The target was a Nudix hydrolase domain-containing protein: MSSEPQLLHEVVITAIVVKDGKYLITRRAPTKKRFGGMWTVPGGKLETNDYVNLPKDTKDYWYNVLEQVLRREVKEEVGLAIKNIEYVTSLATIHADGAPSLVISCMADWESGEVALQESETD

The starting design was an 86-residue minibinder: VDLDLENLDLEDLLSEIAAWIEFRGGFSDPESLDAYALFEIEREGDSIEIDFIVKDRDNQARSLSVTSDDPEELGERFLDALERAQ

The site centred on a target strand running from Lys22 to Arg28. The binder's first strand paired with it through backbone hydrogen bonds, its second helix lay against target Ile16, Tyr23, Ile25 and Trp39, and the loop between them reached target Arg28 and Glu77. All structures and binding effects described here were computed, not measured at the bench. Each variant was compared with the incumbent, the best design up to that point.

The first variant combined D12F and R24K, at helix positions with no steady target contact. Predicted binding was preserved, and the starting design stayed. Binder Phe12 found no partner, and Lys24 only grazed target Phe35 and Met38, so both probably lay too far out to matter.

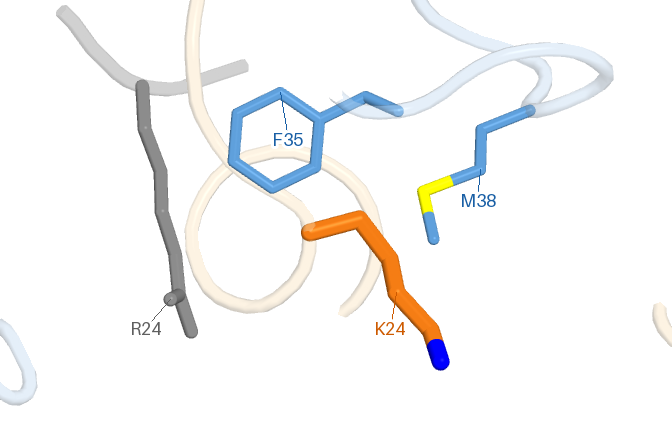
R24K near target Phe35 and Met38, with the old side chain in gray, the new one in orange and target residues in blue. Dashes in these pictures mark polar contacts in a single prediction; the text follows the consensus of the predictions, so the two can differ.

Y36I and F39K replaced two aromatic residues of the pairing strand. Binder Tyr36 had rested on target Leu24, Thr26, Val115 and Leu117, and binder Phe39 on target Tyr23 and Ile25. The pair appeared to leave predicted affinity far lower and was discarded. No reliable pose emerged. A charge on a hydrophobic patch was a plausible cause, although the loss of the tyrosine may also have counted.

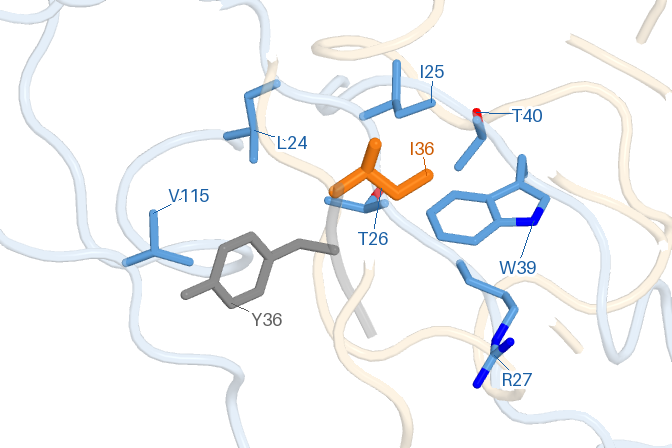
Y36I, overlaid on the earlier pose, among target Leu24, Thr26 and Val115.

R24Y and E40W altered the unengaged binder Arg24 and Glu40, which formed a salt bridge with target Lys22. Relative to the incumbent, the modelled interaction was neither stronger nor weaker, and neither substitution was kept. The tyrosine met target Met38 and the tryptophan lay along Lys22, so new packing may have offset the lost charge pair.

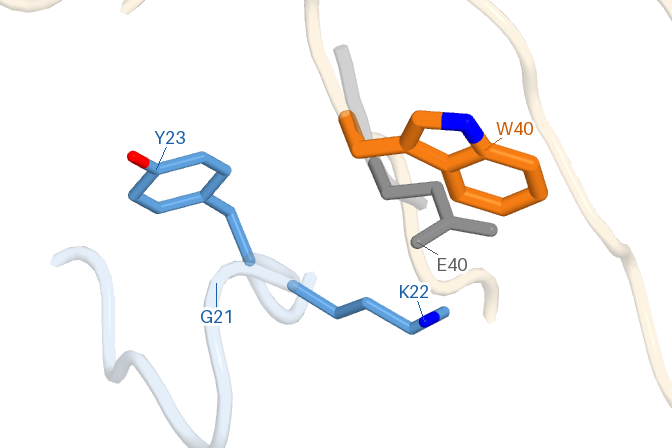
E40W beside target Gly21, Lys22 and Tyr23.

E11R, L33G and L38Y came together. Binder Glu11 had sat near the like-charged target Glu86, Leu33 against target Thr26, Arg28, Glu77 and Leu117, and Leu38 against target Lys22 and Leu24. The resulting interface was predicted to be less stable, and the set was dropped. The arginine paired with target Glu86 and the tyrosine reached Val115, but glycine gave up the leucine's packing, and binder Ser32 lost its backbone bond to target Ala29. An emptier, looser loop probably outweighed the gains.

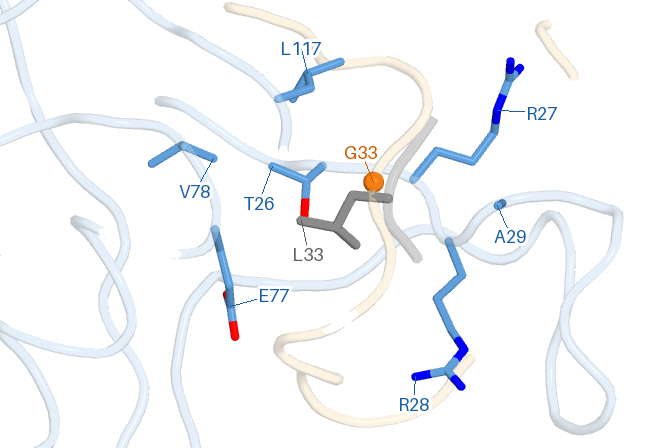
L33G amid target Thr26, Arg28, Glu77 and Leu117.

S32A removed a hydroxyl that bonded to target Arg28, while R57K shortened a residue touching target Leu117, Gln118 and Glu119. The mutant's computed binding was unchanged, so the incumbent stood. Binder Ala32 retained the backbone bond to target Ala29, whereas Lys57 lost the salt bridge to target Glu119. These polar side-chain contacts seemed dispensable.

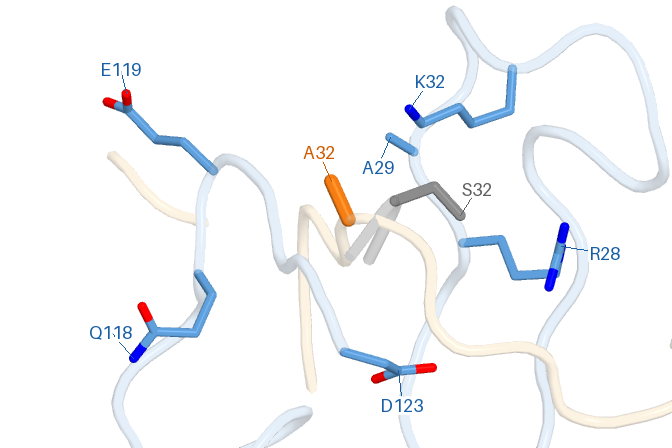
S32A with target Arg28, Ala29, Lys32 and Glu119.

Y36F took the hydroxyl from the ring lying on target Leu24, Thr26, Val115 and Leu117. This seemed to leave predicted affinity where it was, and it was not adopted. Phenylalanine covered the same residues, suggesting that the ring did the work.

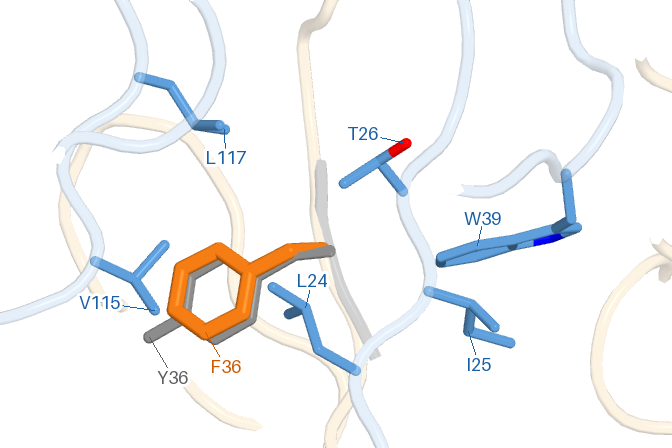
Y36F against target Leu24, Thr26, Val115 and Leu117.

E31Y changed a loop glutamate that only brushed target Gln118 and Ser120. It made the modelled interaction stronger, and the variant became the incumbent. The tyrosine lay against target Arg28 and hydrogen-bonded to Glu77, while its backbone bonded to target Gln118. Neighbouring loop contacts also rearranged, so the benefit may have come from reseating the loop as well as from the ring.

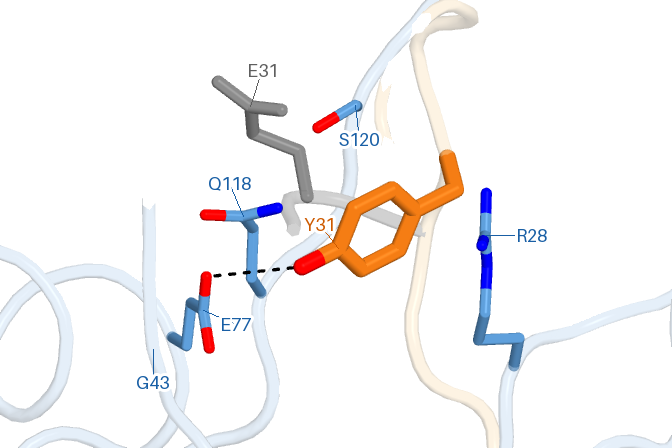
E31Y with target Arg28, Glu77 and Gln118.

L14N, L82F and A85L followed. Binder Leu14 had touched target Tyr23, Leu82 had leaned on target Ile25 and Trp39, and Ala85 had scarcely reached target Arg27. The computed interface was plausibly less stable afterwards, and the incumbent remained. The asparagine hydrogen-bonded to target Tyr23 and the new leucine met Trp39, but position 82 lost its backbone bond to that tryptophan. This loss, or the cost of desolvating an amide, could have been responsible.

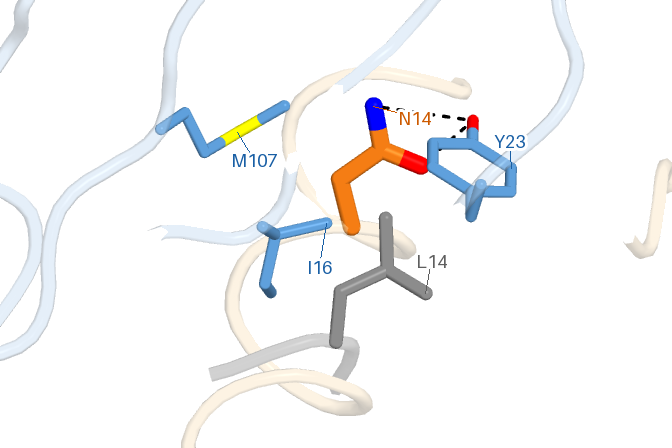
L14N near target Ile16, Tyr23 and Met107.

F39Q, on its own, put an amide in place of the ring covering target Tyr23 and Ile25. Predicted binding was greatly diminished, and the substitution was rejected. With no trustworthy pose, new contacts could not be read, but the result suggested that this hydrophobic patch resisted a long polar side chain, consistent with the earlier lysine variant.

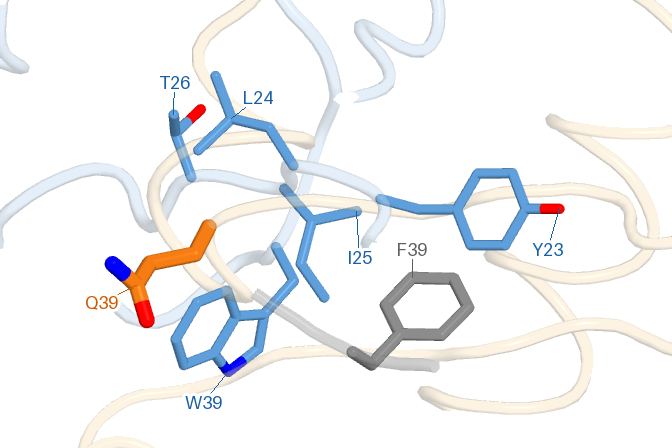
F39Q, overlaid on the earlier pose, beside target Tyr23, Ile25 and Trp39.

L82A trimmed the third-helix leucine that leaned on target Ile25 and Trp39. Expected affinity appeared to stay where it was, and leucine was retained. Alanine still touched target Trp39 and kept the backbone bond to it. The pose shifted, bringing binder Phe23 onto target Thr14 and Gly43, which perhaps compensated for the lost bulk.

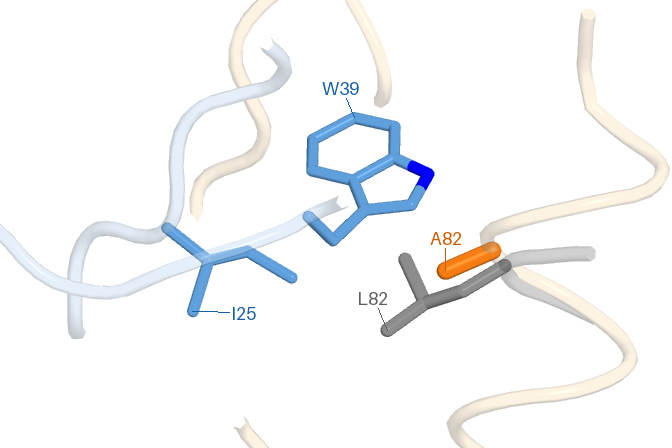
L82A beside target Ile25 and Trp39.

A18L, G25S and S28G altered the second helix and the loop after it. Binder Ala18 had touched target Ile16, Gly25 had skimmed target Arg28, Phe35 and Met38, and binder Ser28 had no steady partner. Relative to the incumbent, the predicted interaction was stronger, and all three were carried forward. The leucine rested on target Ile16, the serine met Thr40, and the glycine grazed Lys45. Fuller packing along the helix was a likely reason, though no substitution was tested alone.

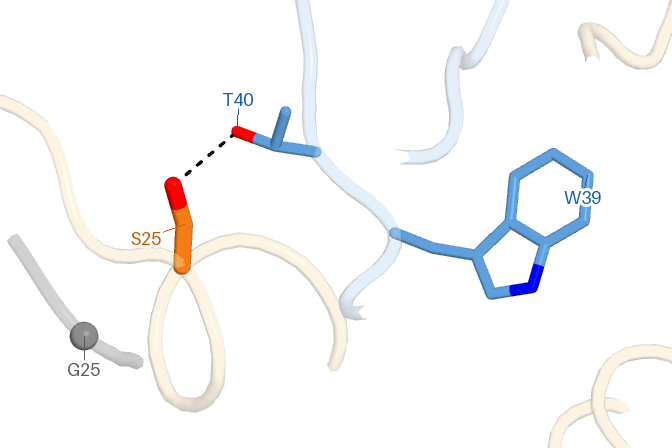
G25S next to target Trp39 and Thr40.

E22I and E40S removed two carboxylates, the first hydrogen-bonded to target Thr14 and Ser105, the second by then only marginally touching target Gly21 and Lys22. The modelled interface was plausibly as stable as before, and the pair was set aside. Isoleucine settled on target Val41, perhaps trading polar bonds for comparable packing, while serine remained peripheral.

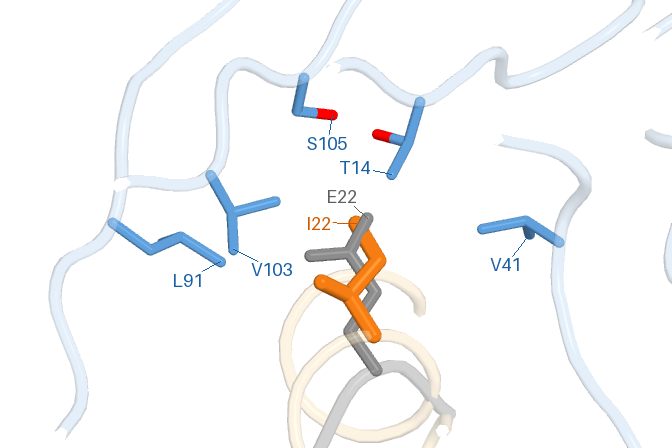
E22I among target Thr14, Val41 and Ser105.

S32N enlarged the loop serine that touched target Glu119 and shared a backbone bond with target Ala29. Computed binding was preserved, leaving the incumbent in place. Asparagine lay against Ala29 and kept that bond, as alanine had, which again suggested that the main chain mattered more than the side chain here.

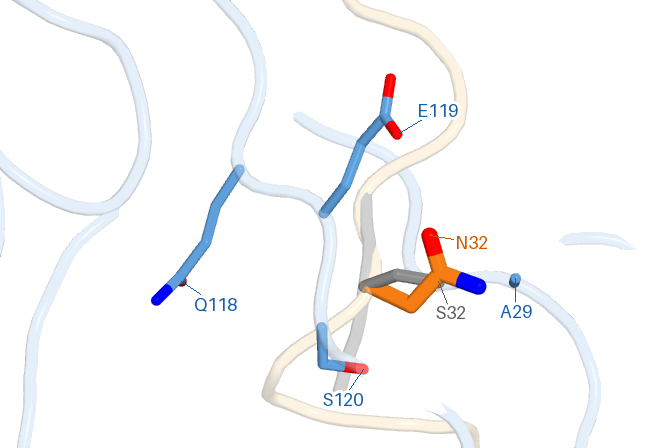
S32N near target Ala29, Gln118 and Glu119.

R57K was then tried alone, replacing an arginine that bonded to the backbone of target Gln118 and formed a salt bridge with Glu119. It seemed to leave predicted affinity unaltered and was not taken up. Lysine touched Glu119 but made neither bond. Competition from water may have limited what those bonds were worth.

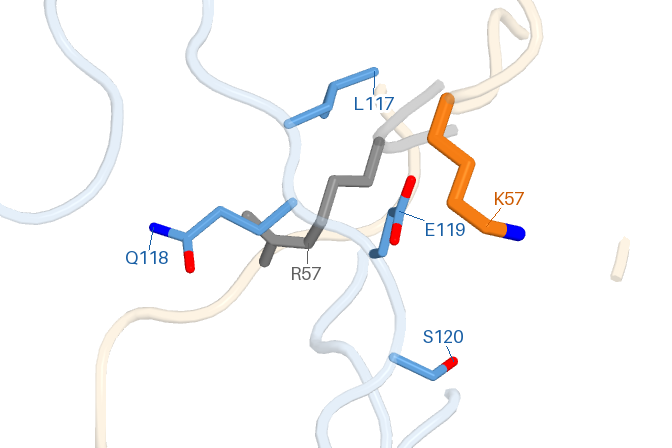
R57K beside target Leu117, Gln118 and Glu119.

Y31D and F39A removed two rings. Binder Tyr31 had engaged target Arg28, Glu77 and Gln118, and binder Phe39 had covered target Tyr23 and Ile25. Together they made the modelled interaction stronger, and this variant took over as incumbent. The aspartate had no steady contact, and the alanine kept only the backbone bond to target Tyr23. However, binder Glu11 and Leu18 now lay against that tyrosine, and binder Ser15 reached target Met107. A small nonpolar residue at 39 may have let the helix close in without the polar burden of glutamine or lysine, although the two substitutions were not separated.

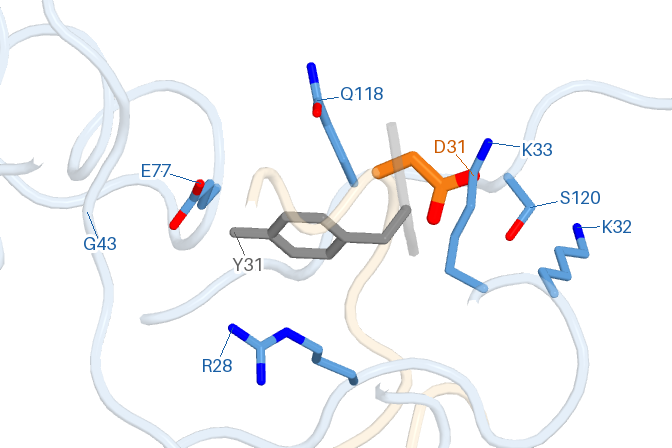
Y31D with target Arg28, Lys32, Glu77 and Gln118.

L33A and E40S shortened the leucine on target Thr26, Arg28 and Glu77 and the glutamate that was again paired with target Lys22. The interface was predicted to be about as stable as before, and the incumbent held. Alanine kept contact with target Thr26, while serine lost the salt bridge. A new bridge from binder Asp31 to target Lys32 may have compensated, and alanine would have loosened the loop less than glycine.

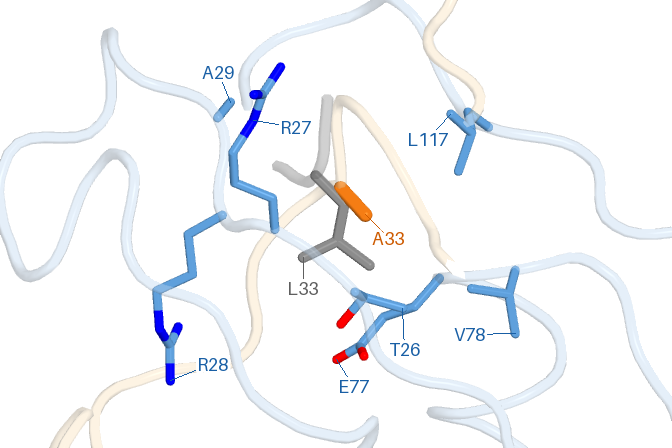
L33A facing target Thr26, Arg28 and Glu77.

A19I and L33P replaced a helix alanine that hardly reached target Ile16 and the same loop leucine on target Thr26, Arg28 and Glu77. The mutant's predicted binding was enhanced, and both substitutions were kept. Isoleucine fitted against target Ile16, Leu91 and Ser105, and proline against target Thr26, Glu77 and Leu117. Added hydrophobic burial, a stiffer loop, or both could have explained the gain.

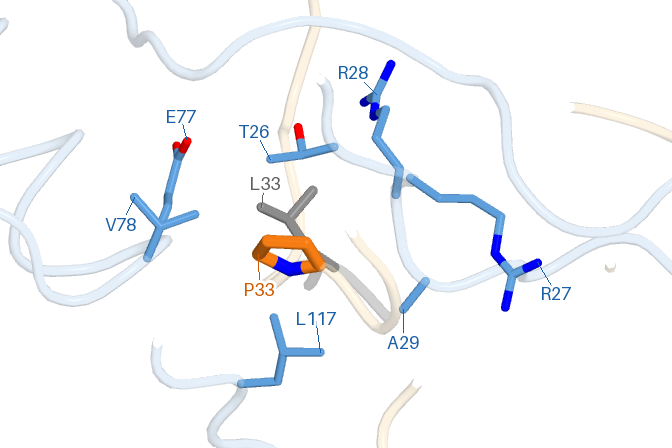
L33P among target Thr26, Glu77 and Leu117.

F23L and R24K changed a ring resting on target Leu91 and Thr93 and an arginine that grazed target Met38. They appeared to leave computed affinity where it was, and neither was retained. Leucine held on to target Leu91 and lysine stayed marginal, so a smaller hydrophobic residue seemed sufficient at binder position 23.

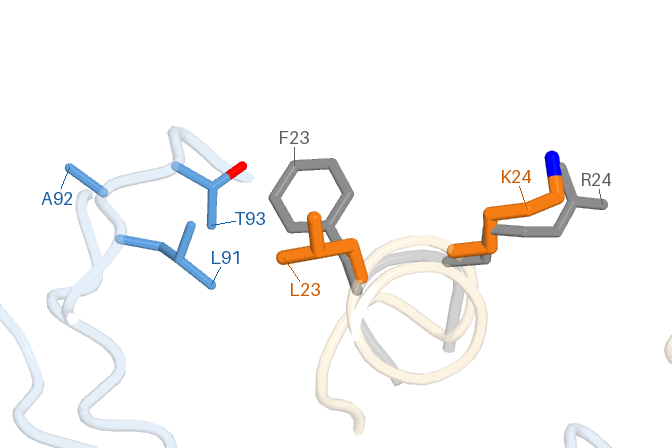
F23L and R24K with target Leu91, Ala92 and Thr93.

The best design overall carried A18L, A19I, G25S, S28G, E31D, L33P and F39A. It was predicted to bind far better than the starting design, through a confidently modelled interface. Its sequence was: VDLDLENLDLEDLLSEILIWIEFRSGFGDPDSPDAYALAEIEREGDSIEIDFIVKDRDNQARSLSVTSDDPEELGERFLDALERAQ

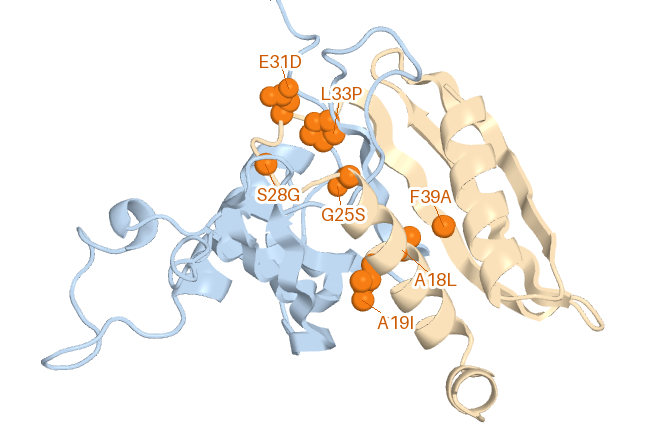
The whole final complex, with the target in pale blue, the binder in pale orange and side chains that differ from the start as orange spheres.

Taken together, the predictions favored a binder whose strand, at positions 34 to 39, paired with the backbone of target Tyr23, Ile25 and Arg27. An aromatic ring at binder position 36, whether tyrosine or phenylalanine, suited the patch around target Leu24, Val115 and Leu117. Binder position 39 called for a nonpolar residue, which could be as small as alanine in a design carrying Leu18. On the helix, the favored designs placed larger aliphatic residues at 18 and 19 over target Ile16, Tyr23 and Leu91, and serine at 25 beside target Thr40. In the loop, they placed proline at 33 against target Thr26 and Glu77. Most of these preferences were inferred from substitutions made in groups.

Binder positions 24, 32, 40 and 57 tolerated the changes tried, and their peripheral salt bridges, where present, appeared to add little predicted affinity. What the predictions disfavored most clearly was a long polar or charged side chain at binder position 39, followed, less certainly, by glycine at 33 and by a polar residue at 14 combined with extra bulk at 82 and 85.